The target was the Activator of Hsp90 ATPase homologue 1/2-like C-terminal domain-containing protein from the Terrabacteria group.

Target sequence: MEESLDLGEMSFERVFNAPRDVVFRCMTTPADLCHFWGPAGVSAPIEKMKIELRPGGAFETVMINDATGEEYPSIGEVLEVSEPTRLVCGEKVSDDPTQPAMTTAIDFYDLGDGTTRTVTVQSNVPAMYRSPEARAGMESSFEEFDRYLASLV

Starting binder sequence: GPFFANEKFEIDYFLKEVRKKLKELKKDPKANKKEIKETEEKIKYYEKALEEYYKRQAKKKKKQ

Folding the sequences together gives this model.
Amino acid sequence: MEESLDLGEMSFERVFNAPRDVVFRCMTTPADLCHFWGPAGVSAPIEKMKIELRPGGAFETVMINDATGEEYPSIGEVLEVSEPTRLVCGEKVSDDPTQPAMTTAIDFYDLGDGTTRTVTVQSNVPAMYRSPEARAGMESSFEEFDRYLASLV
Amino acid sequence: GPFFANEKFEIDYFLKEVRKKLKELKKDPKANKKEIKETEEKIKYYEKALEEYYKRQAKKKKKQ
């Protein structure tokens, strides 16, 4: 009955084998995103993306299940951007007007050796999205990104 | 990129993953009895979430 207010925080840390400006560009540019966005078995067509990299801009994608063709739109909003160091997006994940937007804040750190450390903090995250299954899906998406970055070398 | 949620996607993905895990666990049901039960409870949880999702979608459609 008060279940929609079990909101929490998640964080992820990962080192990517690419310079910071490349990692930031790939995460914010449809031409790069379409190659890796989502876990294995999902595609994200460039023609269905809308990214306006400024406060108040759109961050919208559609994921498609490769096996079934089902489409899953995601409608995000850019809240903060400081290229190439920080991106914050928000999205409504509930029809409940009292539930705050889920936010994702990504900080990008240049490690000085051609690699980038990202620290991602998600806030106002419903309990279902904090499950082991949710973390595994995120890890799968990171692995897709690793493969894409390796293909650019 | 940003890790945006789509509720239907997450439920579908989670159900797929836990059903896959259950199938693997059932290859040795005596050794995995407890984990089978826990995984079945997870499936029931996500199936309920899917049912509630469709109920909300039906309400949206009817409100015009």
């Amino acid at each position: 009955m008060e279940e929609s207010l079990d909101l929490g925080e998640m964080s992820f840390e990962r080192v990517f084998n690419a310079p910071r400006d490349v990692v930031f560009r790939c995460m914010t540019t449809p031409a790069d995103l379409c190659h890796f966005w989502g876990p294995a078995g999902v595609s994200a067509p460039i023609e269905k993306m809308k990214i306006e990299l400024r406060p108040g801009g759109a961050f919208e994608t559609v994921m498609i299940n490769d096996a079934t063709g089902e489409e899953y739109p995601s409608i995000g909003e850019v809240l903060e951007v400081s290229e190439p160091t920080r991106l914050v997006c928000g999205e409504k994940v509930s029809d409940d007007p009292t539930q705050p937007a889920m936010t994702t804040a990504i900080d990008f750190y240049d490690l000085g050796d051609g690699t980038t450390r990202t620290v991602t903090v998600q806030s106002n995250v419903p309990a279902m999205y904090r499950s082991p299954e949710a973390r595994a899906g995120m890890e799968s998406s990171f692995e897709e990104f690793d493969r894409y970055l390796a293909s650019l070398v | 990129g940003p890790f945006f949620a789509n509720e239907k996607f997450e439920i579908d993905y989670f159900l797929k993953e836990v059903r896959k895990k259950l199938k693997e666990l059932k290859k040795d049901p005596k050794a995995n009895k407890k984990e089978i039960k826990e995984t079945e409870e997870k499936i029931k949880y996500y199936e309920k979430a899917l049912e509630e999702y469709y109920k909300r979608q039906a309400k949206k459609k009817k409100k015009q």

All structures and effects described here were computed by a prediction model, not measured, and may not reflect real binding.

## Trial 1: positions 2 and 49

The swaps were P to Q at position 2, in the binder's opening loop, and A to V at position 49, in its second helix. The proline lay against target W37, and the alanine grazed target M128. Modeling suggested that the binder roughly retained its affinity, so the starting design remained the reference. Both new residues kept the same partners, which probably explained the tie.

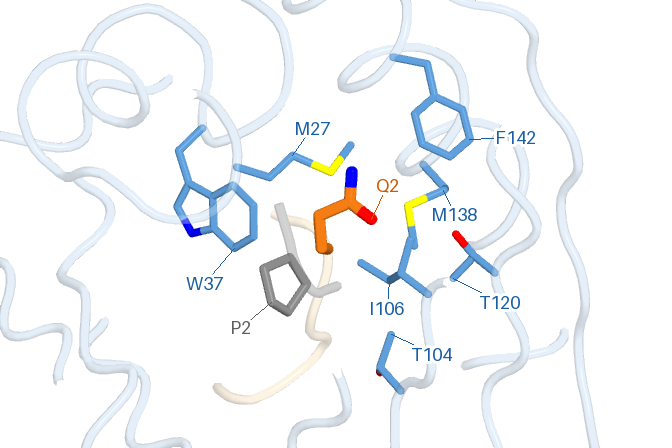
P to Q at position 2 near target W37 and M138, with the old side chain gray, the new one orange and target residues blue. Throughout, dashed lines are the polar contacts of just the one model drawn; only those that persist from model to model count as bonds in the text.

## Trial 2: positions 2, 6 and 14

This trial combined P to L at position 2, N to K at position 6 and F to Q at position 14. The proline touched target W37, the asparagine met target Y72 and hydrogen-bonded to the P73 backbone, and the first-helix phenylalanine rested on target M128, E133 and A134. With these in place, the binder was predicted to fall far below the reference. No reliable pose emerged, so losing the hydrogen bond or the aromatic ring was only a possible cause.

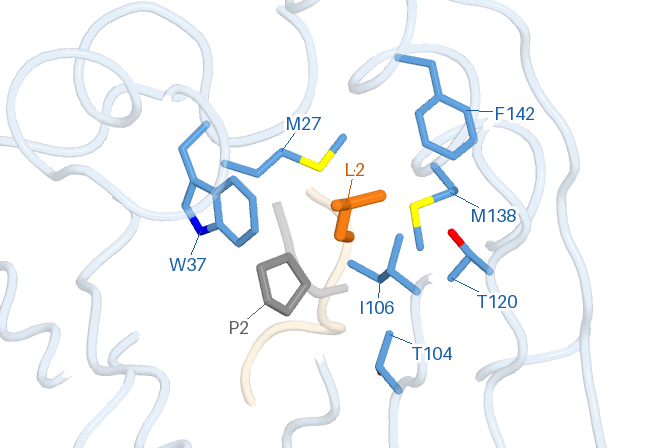
P to L at position 2, with target M27, W37 and M138.

## Trial 3: positions 2 and 5

The loop received P to Y at position 2, which touched target W37, and A to V at position 5, which met target Y129 and made a backbone hydrogen bond to E91. The computed result was an improvement, and this design became the reference. Binder Y2 lay on target M138, while V5 kept the alanine's contacts and added target V93 and M102. Covering more nonpolar surface probably helped, though neither swap was tested alone.

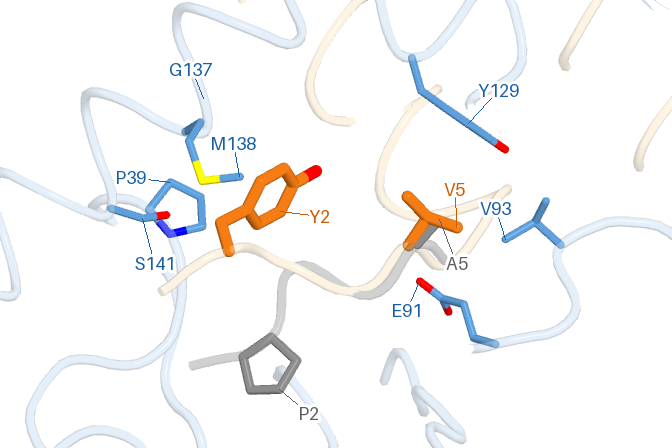
P to Y at position 2 and A to V at position 5, with the old binder overlaid on the new pose, near target V93, Y129 and M138.

## Trial 4: positions 9 and 11

The first helix took F to R at position 9, which contacted target P39, V42, M63 and Y72, and I to L at position 11, which contacted target M128. The expected consequence for complex formation was negligible, and the reference stood. The leucine kept M128, and the arginine kept only M63 and Y72. Its long stem may have partly replaced the ring, and binder K8 also settled against target E70.

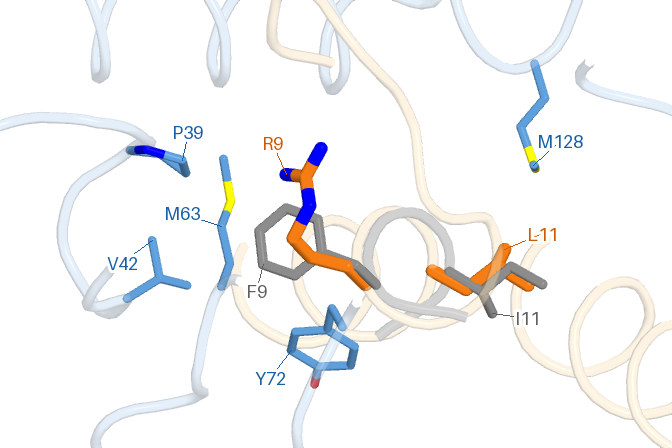
F to R at position 9 and I to L at position 11, with target M63, Y72 and M128.

## Trial 5: positions 1, 5 and 18

The swaps were G to Q at position 1, V to F at position 5 and V to F at position 18. On the target, the glycine brushed W37, the loop valine met E91, V93, M102 and Y129, and the helix valine met E133. The predicted verdict on binding was unfavorable. The glutamine reached target M63, but neither ring found new partners. Binder Y13 lost target G137 and binder F14 lost target M128, suggesting that added bulk nudged the helix.

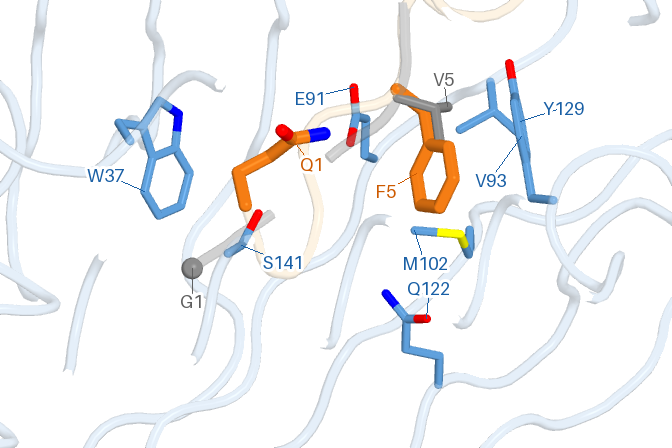
V to F at position 5 and G to Q at position 1, with target W37, V93, M102 and Y129.

## Trial 6: positions 17 and 18

The first helix received E to L at position 17, which had no lasting target contact, and V to L at position 18, which touched target E133. Modeling suggested about the same affinity, and neither swap was kept. Binder L17 skimmed target E133 and A136, and L18 stayed on E133, against which binder K42 no longer lay. These small shifts may have balanced out.

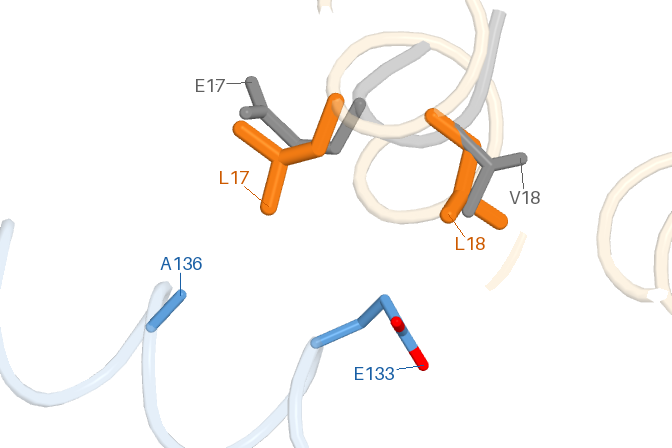
V to L at position 18 and E to L at position 17, beside target E133 and A136.

## Trial 7: positions 2, 3 and 5

The loop took Y to G at position 2, F to P at position 3 and V to A at position 5. The tyrosine touched target M138 and the valine target V93, M102 and Y129. The phenylalanine sat among target M27, W37, T104 and I106, with a backbone hydrogen bond to T104. So altered, the binder was predicted to underperform the reference. The glycine made only glancing contact, the alanine lost V93 and M102, and the proline, which has no backbone NH, met just W37 and M138 and lacked the hydrogen bond. Thinner packing was the likely cost.

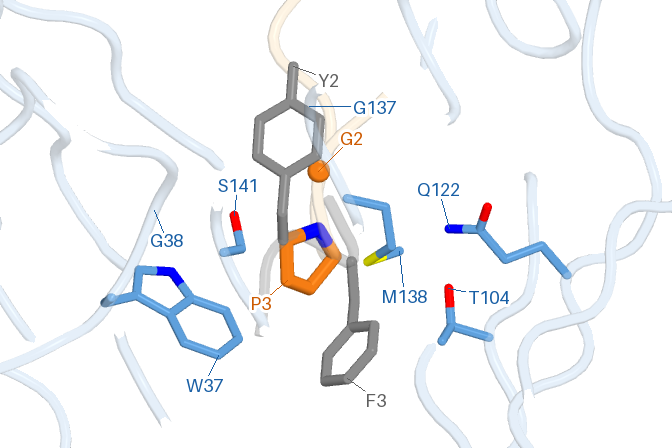
F to P at position 3 and Y to G at position 2, with target W37, T104 and M138.

## Trial 8: positions 6, 9 and 60

The swaps were N to A at position 6, F to L at position 9 and K to N at position 60. The asparagine engaged target Y72 and P73, the phenylalanine target P39, V42, M63 and Y72, and the lysine grazed target D95. The computed result was a regression from the reference. The alanine lost the hydrogen bond to P73, the leucine lost P39 and V42, and position 60 stayed marginal. Since arginine at position 9 had shed the same partners without evident cost, the missing hydrogen bond was a plausible suspect.

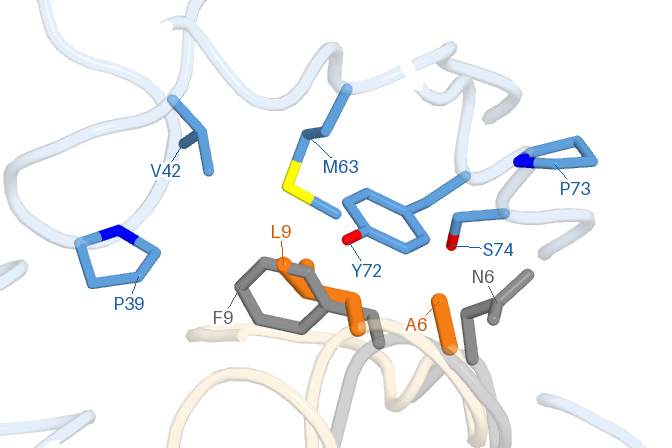
F to L at position 9 and N to A at position 6, with target P39, V42, Y72 and P73.

## Trial 9: positions 4, 10 and 12

This trial made F to L at position 4, E to F at position 10 and D to S at position 12. The phenylalanine contacted target F59, G76, C89 and E91, and the glutamate target Y129. The aspartate hydrogen-bonded to target Y72, close to the like charge of E70. The expected consequence for complex formation was a loss. The leucine traded G76 and C89 for W37 and S74, the new ring stayed on Y129, and the serine held nothing steadily. Binder V5 gained a backbone bond to target S74 but lost M102. Lost contacts may have outweighed any relief from repulsion.

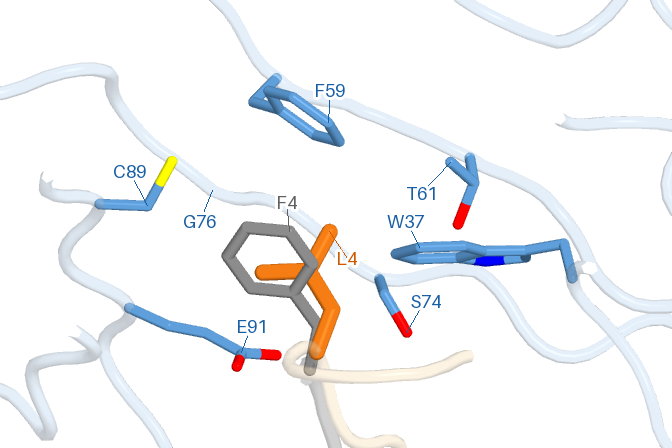
F to L at position 4, with target W37, F59, S74 and C89.

## Trial 10: positions 3 and 10

The swaps were F to D at position 3, which sat among target M27, W37, T104 and I106, and E to D at position 10, which touched target Y129. The predicted verdict went against the pair. Binder D10 added a hydrogen bond to Y129, but D3 only brushed target W37 and M138. A carboxylate is costly to strip of water and probably suited this largely nonpolar site poorly.

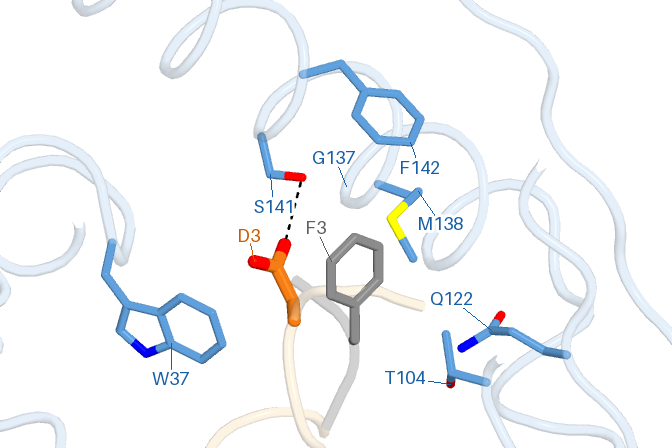
F to D at position 3, near target W37, T104 and M138.

## Trial 11: positions 3, 4 and 17

The swaps were F to L at position 3, F to G at position 4 and E to L at position 17. The first ring contacted target M27, W37, T104 and I106, the second target F59, G76, C89 and E91, and the glutamate had no stable partner. Modeling suggested that the binder gained affinity, and all three swaps entered the new reference.

The glycine made little contact, but binder L3 took over target F59 and C89 while keeping W37, T104 and I106. Binder Y2 left target M138 for I106 and T120, hydrogen-bonding to the latter, and L17 rested on target E133. Removing bulk probably let the loop reseat, though no single swap could be credited.

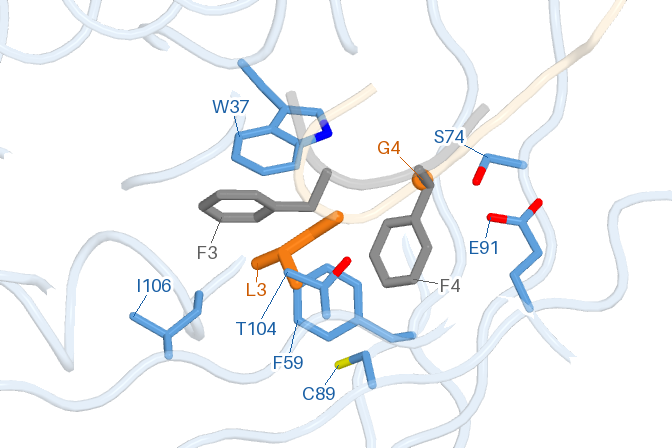
F to L at position 3 and F to G at position 4, with target W37, F59, C89 and I106.

## Trial 12: positions 9 and 10

The first helix took F to V at position 9, which spanned target P39, V42, M63 and Y72, and E to I at position 10, which touched target Y129. With both in place, the binder was predicted to perform far worse than the reference. Its placement was too uncertain to read contacts. Valine may have been too short, and adjacent beta-branched residues may have weakened the helix.

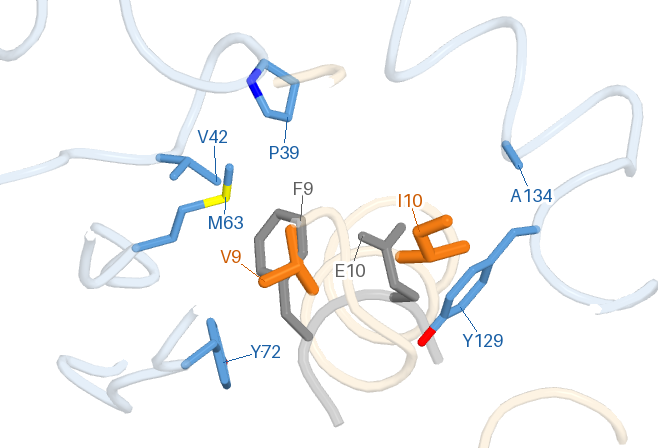
F to V at position 9 and E to I at position 10, with target P39, V42, Y72 and Y129.

## Trial 13: positions 14 and 42

The swaps were F to L at position 14, which lay on target M128, Y129, E133 and A134, and K to W at position 42, whose lysine formed a salt bridge with target E133. The computed result was a large regression. The leucine lost M128 and Y129, the tryptophan moved to target S131 and P132, and binder Y46 let go of E133. Binder K21 supplied a new salt bridge to E133, apparently too little to repair this patch.

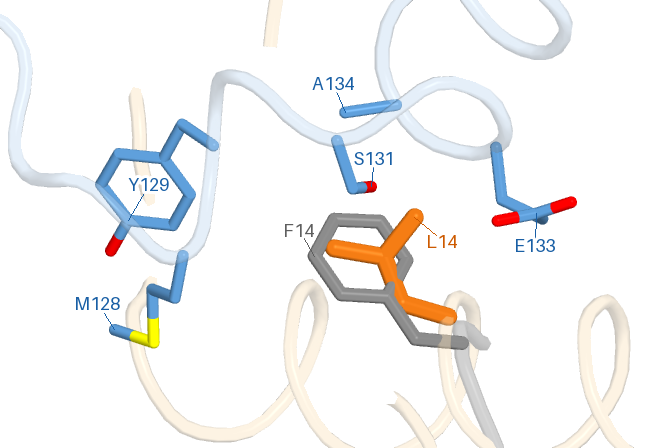
F to L at position 14, with target M128, Y129, E133 and A134.

## Trial 14: positions 11, 42 and 46

This trial made I to V at position 11, K to S at position 42 and Y to F at position 46. The isoleucine touched target M128 and the lysine paired with target E133. The tyrosine lay on both and hydrogen-bonded to target S131 and E133. Complex formation was expected to suffer. The valine and phenylalanine kept their packing, but the salt bridge and both hydrogen bonds vanished, so polar losses were the likely cause.

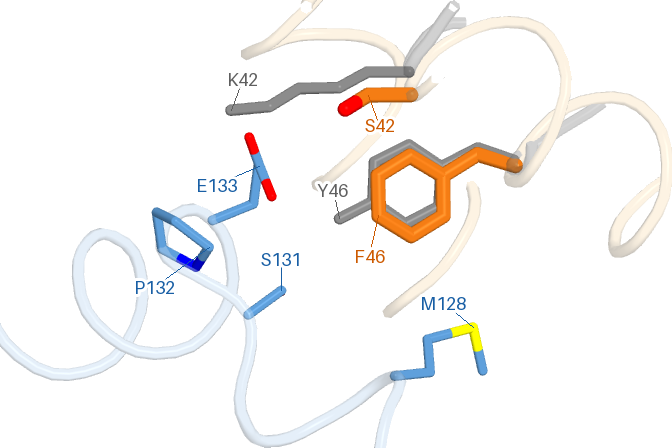
Y to F at position 46 and K to S at position 42, with target M128, S131 and E133.

## Trial 15: positions 3, 5 and 16

The swaps were L to V at position 3, V to L at position 5 and K to M at position 16. The leucine contacted target W37, F59, C89, T104 and I106, the valine target S74, E91, V93, M102 and Y129, and the lysine nothing consistently. The predicted verdict was neutral, and the reference stood. Binder V3 lost W37 and I106, L5 lost only the backbone bond to S74, and M16 stayed free. Binder Y2 lost its bond to target T120 but regained M138, and G4 gained a backbone bond to target E91, perhaps compensating.

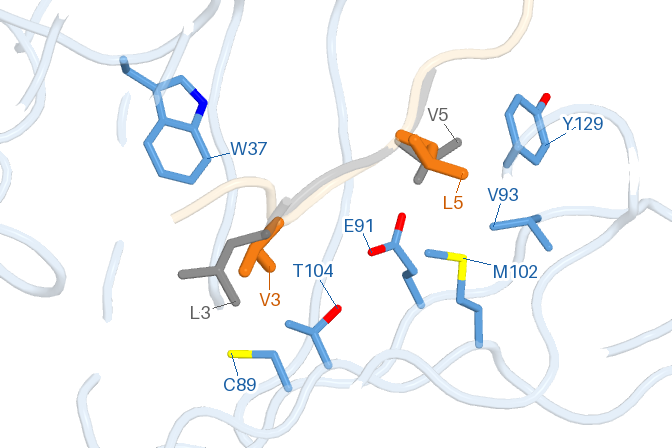
L to V at position 3 and V to L at position 5, with target W37, C89, V93 and M102.

## Trial 16: positions 4, 9 and 60

The swaps were G to W at position 4, F to M at position 9 and K to Q at position 60. The glycine skimmed target S74 and E91, the phenylalanine covered target P39, V42, M63 and Y72, and the lysine formed a salt bridge with target D95. Modeling suggested that the binder lost affinity. The tryptophan reached target L33, W37, F59, T61 and S74, but binder V5 lost its backbone bond to S74. The methionine lost P39 and V42, and the glutamine made a hydrogen bond in place of the salt bridge. The large ring's contacts apparently did not offset these losses.

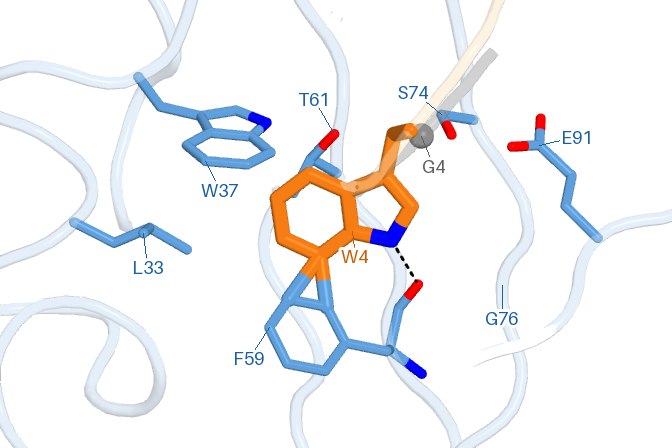
G to W at position 4, among target L33, W37, F59, T61 and S74.

## What the target favored

The best design came from trial 11 and was predicted to bind far better than the start, with a confidently modeled interface. It carried Y2, L3, G4, V5 and L17.

Final binder sequence: GYLGVNEKFEIDYFLKLVRKKLKELKKDPKANKKEIKETEEKIKYYEKALEEYYKRQAKKKKKQ

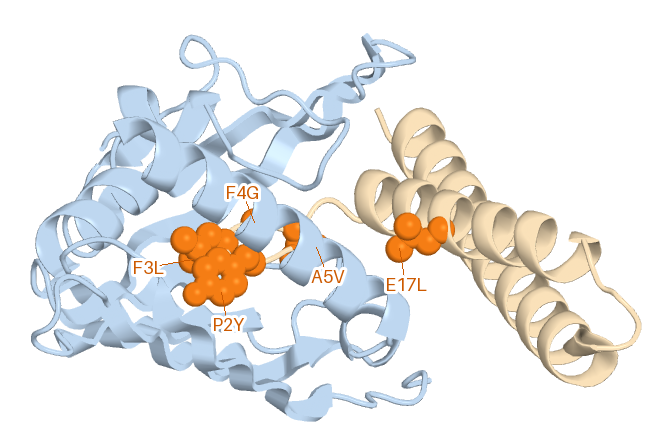
The whole final complex, with the target pale blue, the binder pale orange and side chains that differ from the start as orange spheres.

In the binder's opening loop, the predictions favored nonpolar side chains that fitted together. Tyrosine at position 2 met target F12, M27, I106, T120 and F142 and hydrogen-bonded to T120. Leucine at position 3, beside glycine at 4, reached target W37, F59 and C89. Valine at position 5 suited target V93, M102 and Y129. Valine at 3 and leucine at 5 were tolerated together.

Further along, the predictions favored keeping binder N6 and D12 as hydrogen-bond partners for target P73 and Y72, and a large side chain at position 9, where phenylalanine reached the most partners. Around target M128 and E133, they favored the ring of binder F14, the positive charge of K42 and the hydroxyl of Y46.

Designs fared worse in the model with aspartate or proline at position 3, bulky rings at 5 or in place of the glycine at 4, shorter aliphatic residues at 9, or the loss of F14 or K42. Every trial combined swaps, so each single-position preference remained an inference.